Mutating a nanobody against a DNA methyltransferase's DNA-binding domain

The starting design is a 118-residue nanobody against a Terrabacteria group protein containing a methylated-DNA-[protein]-cysteine S-methyltransferase DNA-binding domain.

Target: MADKGFFGRVYDVVRQVPRGRVATYGQVAAMTGEPRRARYVGFAMHQSPGMAGGVPCHRIVFADGRLAPGFAFGGPDAQRDLLEGEGVGFLPDGRVDLAHFRWEA

Starting nanobody: QVQLVESGGGLVQAGGSLRLSCAASGFTSDDYITAWFRRAPGKEREFVAAISYSGDETFYTDSVKGRFTISRDHAKNTVSLQMNSLRPEDTAVYYCATFDSRIGRFYWGQGTRVTVSA

The two are predicted to dock like this:
Amino acid sequence: MADKGFFGRVYDVVRQVPRGRVATYGQVAAMTGEPRRARYVGFAMHQSPGMAGGVPCHRIVFADGRLAPGFAFGGPDAQRDLLEGEGVGFLPDGRVDLAHFRWEA
Amino acid sequence: QVQLVESGGGLVQAGGSLRLSCAASGFTSDDYITAWFRRAPGKEREFVAAISYSGDETFYTDSVKGRFTISRDHAKNTVSLQMNSLRPEDTAVYYCATFDSRIGRFYWGQGTRVTVSA
Repeated sequence: MADKGFFGRVYDVVRQVPRGRVATYGQVAAMTGEPRRARYVGFAMHQSPGMAGGVPCHRIVFADGRLAPGFAFGGPDAQRDLLEGEGVGFLPDGRVDLAHFRWEA
Repeated sequence: QVQLVESGGGLVQAGGSLRLSCAASGFTSDDYITAWFRRAPGKEREFVAAISYSGDETFYTDSVKGRFTISRDHAKNTVSLQMNSLRPEDTAVYYCATFDSRIGRFYWGQGTRVTVSA
């Protein structure tokens, strides 16, 4: 998709994250060619174009493995439920086990 | 508590201008991004423009580049969207949004309606 600049490139990267793996906001930003814009990735994730099931935004987590707070993905525990359903493992404090589940190229 | 209040919406003829303002209060951090989104009738909410806390970084969706300017006034704690050369397709409810990176939370204003008549 060659039309939308940064947000379009964010969506293209996020679509590549496999089921059962996670990527960080910084990882997504770097893969778009704009590593310094990690903090803007959240706006793109929040404003998906509405393709049903087309962008797996639930697979994007903070650099330390924390999940998105608030109402993202349908409620406070929804992201965790989705990731656990894909086989993603968590640390005792609720962060994703990035050592084992972060997407590697 | 964080509050965002938009103002400046209204009815304007095509080719005209409007300036939207977003007044922010209740933030305990100075590391947040402010953005404008809009929702046209029957369409999904779309990104319009964003500005960093410092004001050094801005970016815009392609359809508004060269016509809209986002700016920040720290003294007034406001972010503004200057909208020039308005077109009927700019008709939408415009929402101010902010992301506080310390606590990972999005805050949304109530929206201000912009109608651009032919």

All structures and binding changes here are computed predictions, not experimental observations. Numbering runs sequentially along each chain, without an antibody scheme.

The nanobody gathers I33, A35, F37, F99 and F106 around F43, on a target helix. Its D31 and E57 form salt bridges with target R39, while F59 in CDR2 lies against target F7, R37 and Y40. Each candidate is made from, and compared with, the incumbent, the best design so far.

1. If I103->T were made in CDR3, binding would probably improve. Isoleucine only grazes target P69, and threonine grazes target F62 and P69. Nearby, binder F99 gains target G42 and H46, binder S101 gains target R39, and binder F106 leaves G42, so the benefit may come from the loop settling differently. This becomes the incumbent.

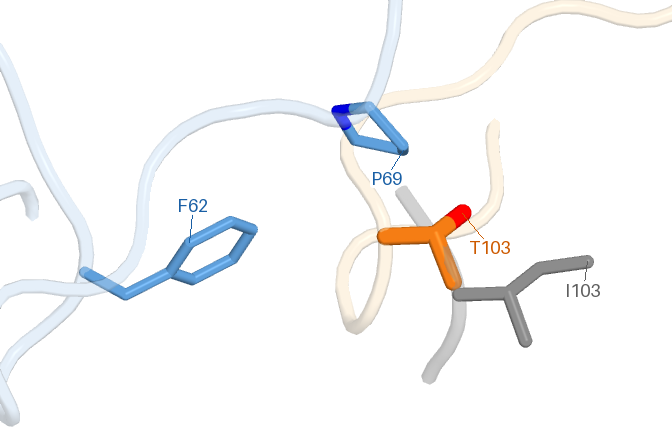
I103->T near target F62 and P69, with the old binder laid onto the new pose, the old side chain gray, the new one orange and target residues blue. Throughout, dashed lines are the polar contacts of just the one model drawn; the text follows the consensus of the predictions, so the two can differ.

2. Predicted binding after E57->L is far worse than the incumbent's. In the incumbent, this CDR2 glutamate pairs with target R37 and R39 and rests on Y40. The mutant cannot be placed reliably, plausibly because leucine offers those arginines no countercharge.

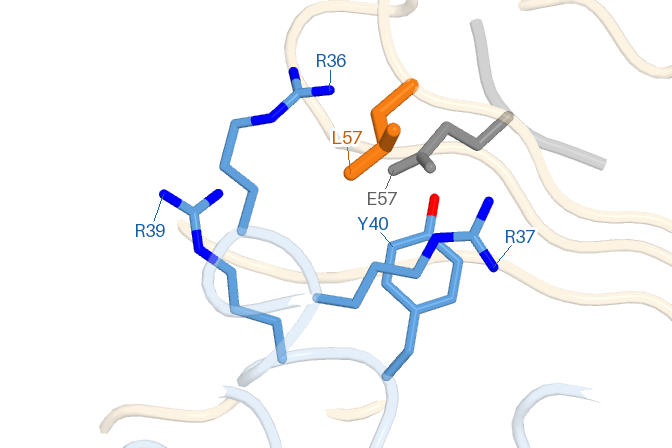
E57->L with target R36, R37, R39 and Y40.

3. Here R105->F keeps predicted binding about steady. The CDR3 arginine has no consistent partner, whereas phenylalanine meets target P69. Aromatic rings often sit well on proline, but that seems insufficient here, and the incumbent stays.

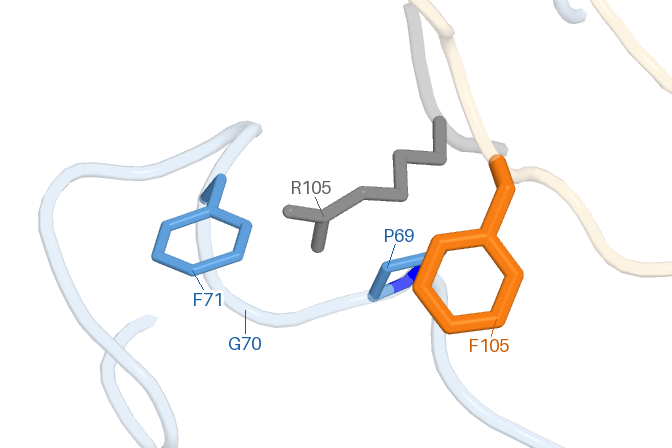
R105->F with target P69, G70 and F71.

4. F106->S appears severely detrimental to modelled binding. This CDR3 ring covers target F43, H46 and Q47, and with serine no dependable binding arrangement emerges. A small polar side chain probably leaves too much of the helix uncovered.

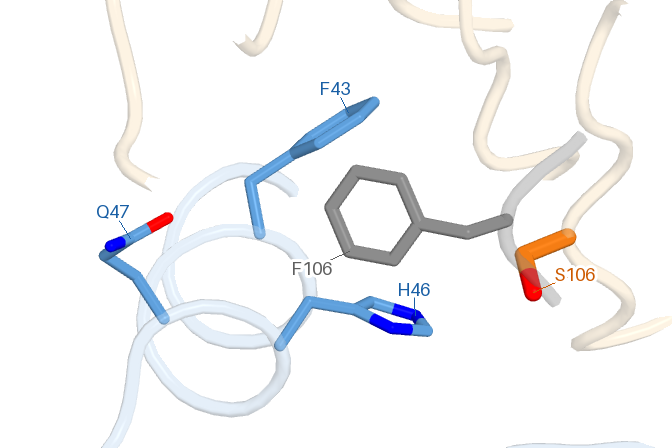
F106->S with target F43, H46 and Q47.

5. Once G104->M and R105->F are introduced, the nanobody is predicted to bind more tightly. Glycine only skims the surface, while methionine reaches target Y25, G42, F62 and A68. The phenylalanine lies on target P69 and G70, although binder F59 loses target R37. Since R105->F alone changes little, filling the space at 104 is the likelier cause, perhaps with help from its neighbor. Both mutations are carried forward.

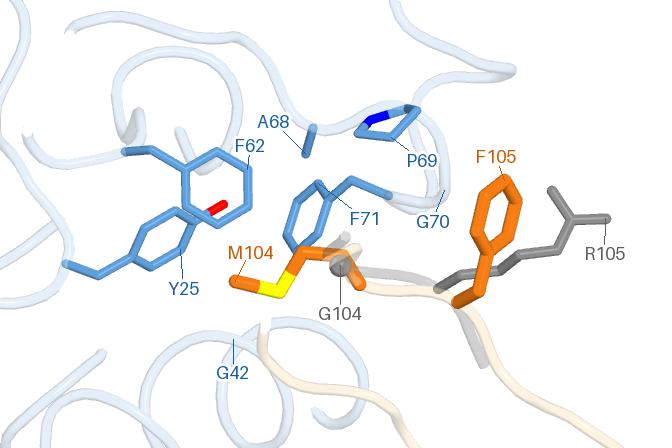
G104->M and R105->F with target Y25, G42, F62, A68, P69 and G70.

6. If M104->H were made, binding would probably improve. Histidine keeps methionine's partners, adds target H46 and G70, and hydrogen bonds to H46. Binder F59 also regains target R37. A flat ring with polar nitrogens seems to suit this partly aromatic, partly polar site. This is the new incumbent.

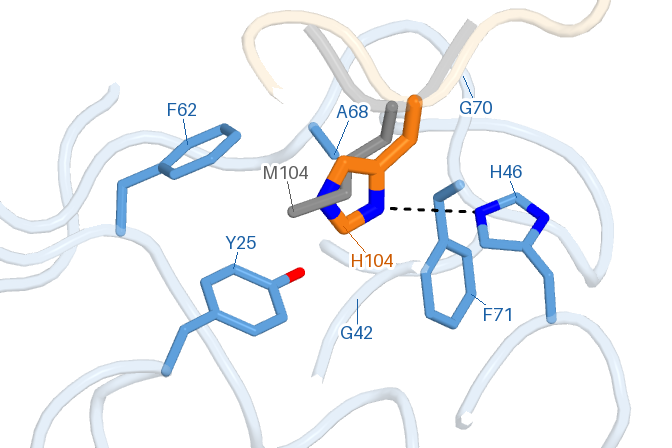
M104->H with target Y25, G42, H46, F62, A68 and G70.

7. Computed binding after F106->M is on par with the incumbent's. Methionine holds target F43 but gives up H46, where binder H104 trades packing for a backbone hydrogen bond. Given the serine result, hydrophobic bulk may matter more here than aromaticity. The incumbent keeps F106.

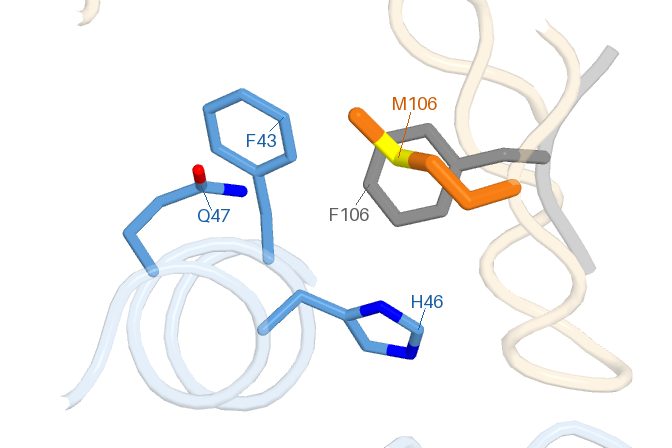
F106->M with target F43, H46 and Q47.

8. Here A35->L with F106->H lowers predicted binding sharply. Leucine in CDR1 touches target F43 just as alanine does, but histidine retains only target H46, and binder F37 loses target Q47. Crowding at 35 or lost hydrophobic cover at 106 could each be responsible.

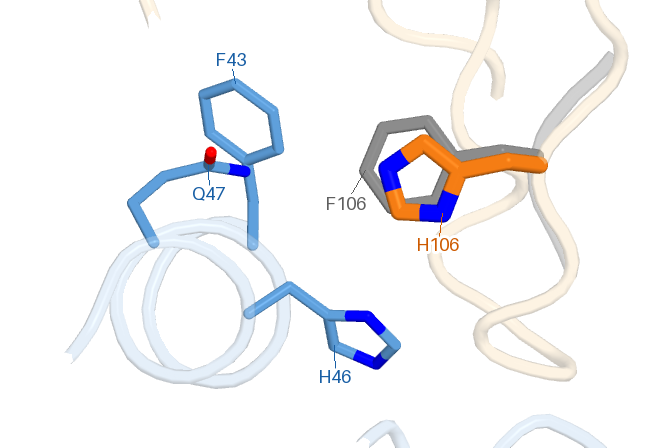
F106->H with target F43, H46 and Q47.

9. The pair F99->S and H104->L appears highly detrimental to computed binding. In CDR3, F99 spans target G42, F43 and H46, whereas serine hardly reaches F43. Leucine lacks the hydrogen bond to target H46. The nanobody shifts, and its E57 loses the salt bridge to target R37. Either mutation may contribute.

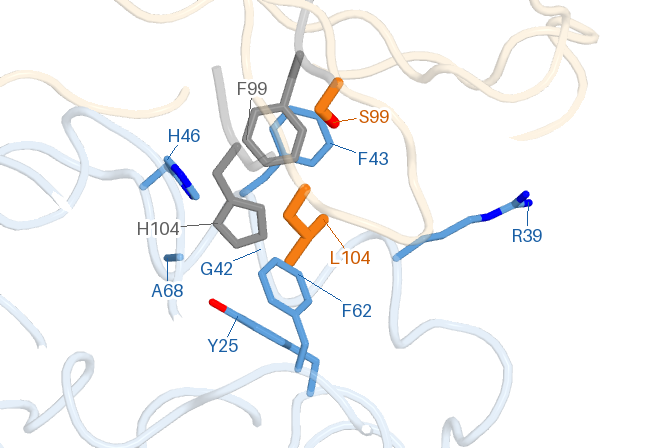
F99->S and H104->L with target Y25, G42, F43, H46 and F62.

10. Once S54->R and H104->L are introduced, the nanobody is expected to bind far more weakly. Position 54 in CDR2 has no lasting target contact before or after. Leucine keeps only target Y25 and A68 and cannot make histidine's hydrogen bond. That points toward 104, although an effect of the added charge cannot be excluded.

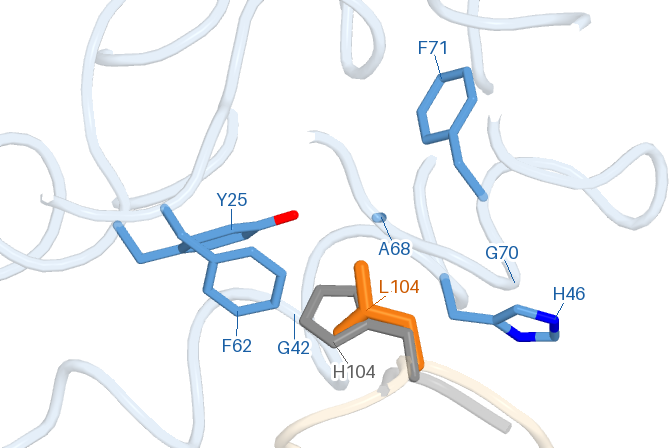
H104->L with target Y25, G42, H46, F62, A68 and G70.

11. If S101->R were made, binding would probably be badly compromised. The CDR3 serine sits against target R39, so arginine brings two positive charges together. Repulsion may explain why the nanobody shifts and its E57 parts from target R37.

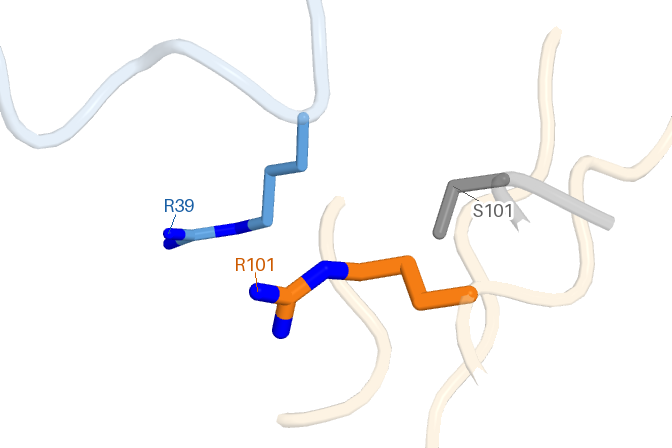
S101->R with target R39.

12. Modelled binding after F59->Y is worse than the incumbent's. Phenylalanine contacts target F6, F7, R37 and Y40. Tyrosine adds a hydrogen bond to R37 but loses F7, and binder F47 loses target Q47. The new bond apparently does not repay the lost packing.

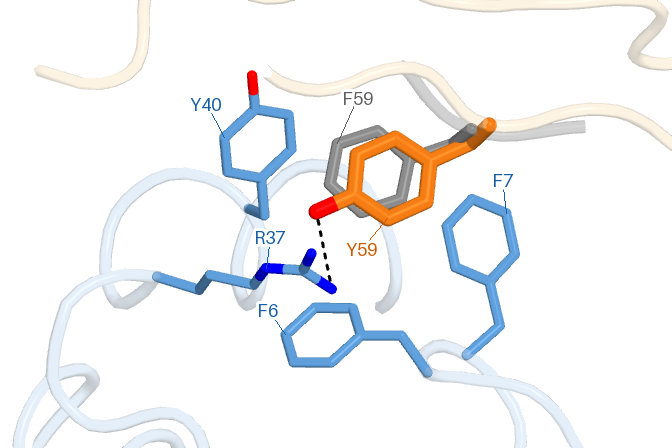
F59->Y with target F6, F7, R37 and Y40.

13. Here S101->E with H104->L greatly lowers predicted binding. Glutamate gains a salt bridge to target R39, but leucine loses target Y25, G42, H46 and G70 while picking up P69. The backbone hydrogen bond between binder T103 and target G70 also goes. Every candidate containing H104->L fares much worse, which implicates it, though it is never tested alone.

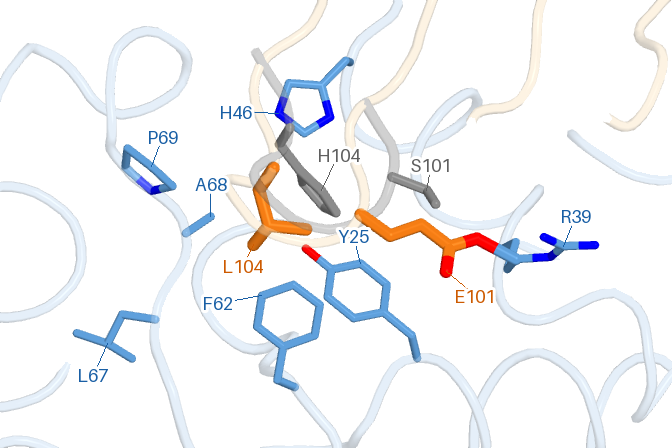
S101->E and H104->L with target Y25, R39, H46, F62, A68 and P69.

14. F59->I appears detrimental to modelled binding. Isoleucine retains target F7 and Y40 but misses F6 and R37, and new backbone hydrogen bonds from binder S52 and E57 to target Y40 do not make up the difference. Taken with tyrosine, this suggests a plain aromatic ring best spans the patch.

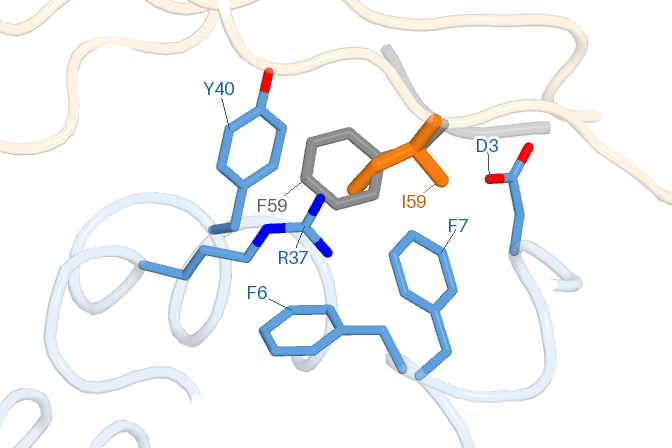
F59->I with target F6, F7, R37 and Y40.

15. Once E57->F and F99->K are introduced, the nanobody becomes a much weaker binder in the prediction. No trustworthy placement remains, so the new contacts are unknown. The pair removes the charge facing target R37 and swaps a ring on target F43 for a charged chain, and either could be costly.

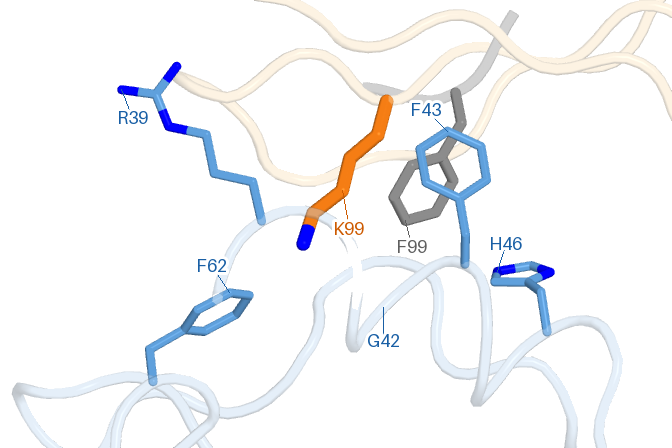
F99->K with target R39, G42, F43, H46 and F62.

16. If R102->L were made in CDR3, binding would probably be compromised. Arginine just brushes target F62 and R66, and leucine only F62. Binder H104 trades packing on target H46 for a backbone hydrogen bond, but that also happens harmlessly with F106->M, so the contacts do not explain this loss.

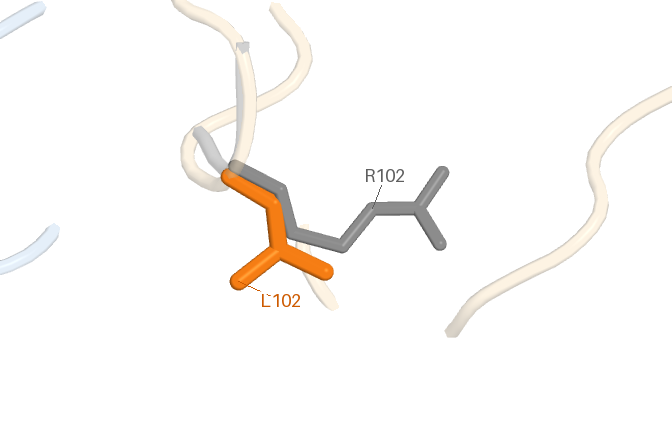
R102->L, with no target residue close enough to draw.

The best design overall is candidate 6, carrying T103, H104 and F105. It is predicted to bind far better than the start, with moderate confidence in the modelled interface.

Final nanobody: QVQLVESGGGLVQAGGSLRLSCAASGFTSDDYITAWFRRAPGKEREFVAAISYSGDETFYTDSVKGRFTISRDHAKNTVSLQMNSLRPEDTAVYYCATFDSRTHFFYWGQGTRVTVSA

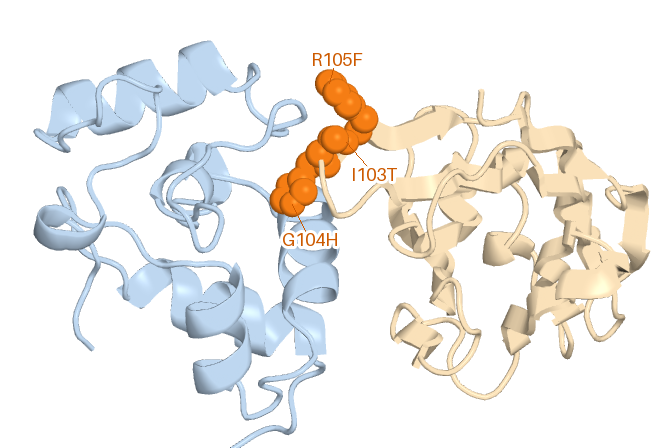
The final complex, with the target pale blue, the binder pale orange and side chains that differ from the start as orange spheres.

Against this target, the predictions favor hydrophobic cover over target F43, from binder F99 and either phenylalanine or methionine at 106. In CDR3 they also favor histidine at 104, which packs near target Y25 and F62 and hydrogen bonds to H46, flanked by binder T103 and F105 along target P69 and G70. In CDR2 they prefer glutamate at 57, facing target R37, and phenylalanine at 59, spanning target F6, F7 and Y40. They argue against removing the binder's acid at 57, putting small or polar residues over target F43, placing a positive charge at 101 beside target R39, or replacing binder R102, and probably H104, with leucine.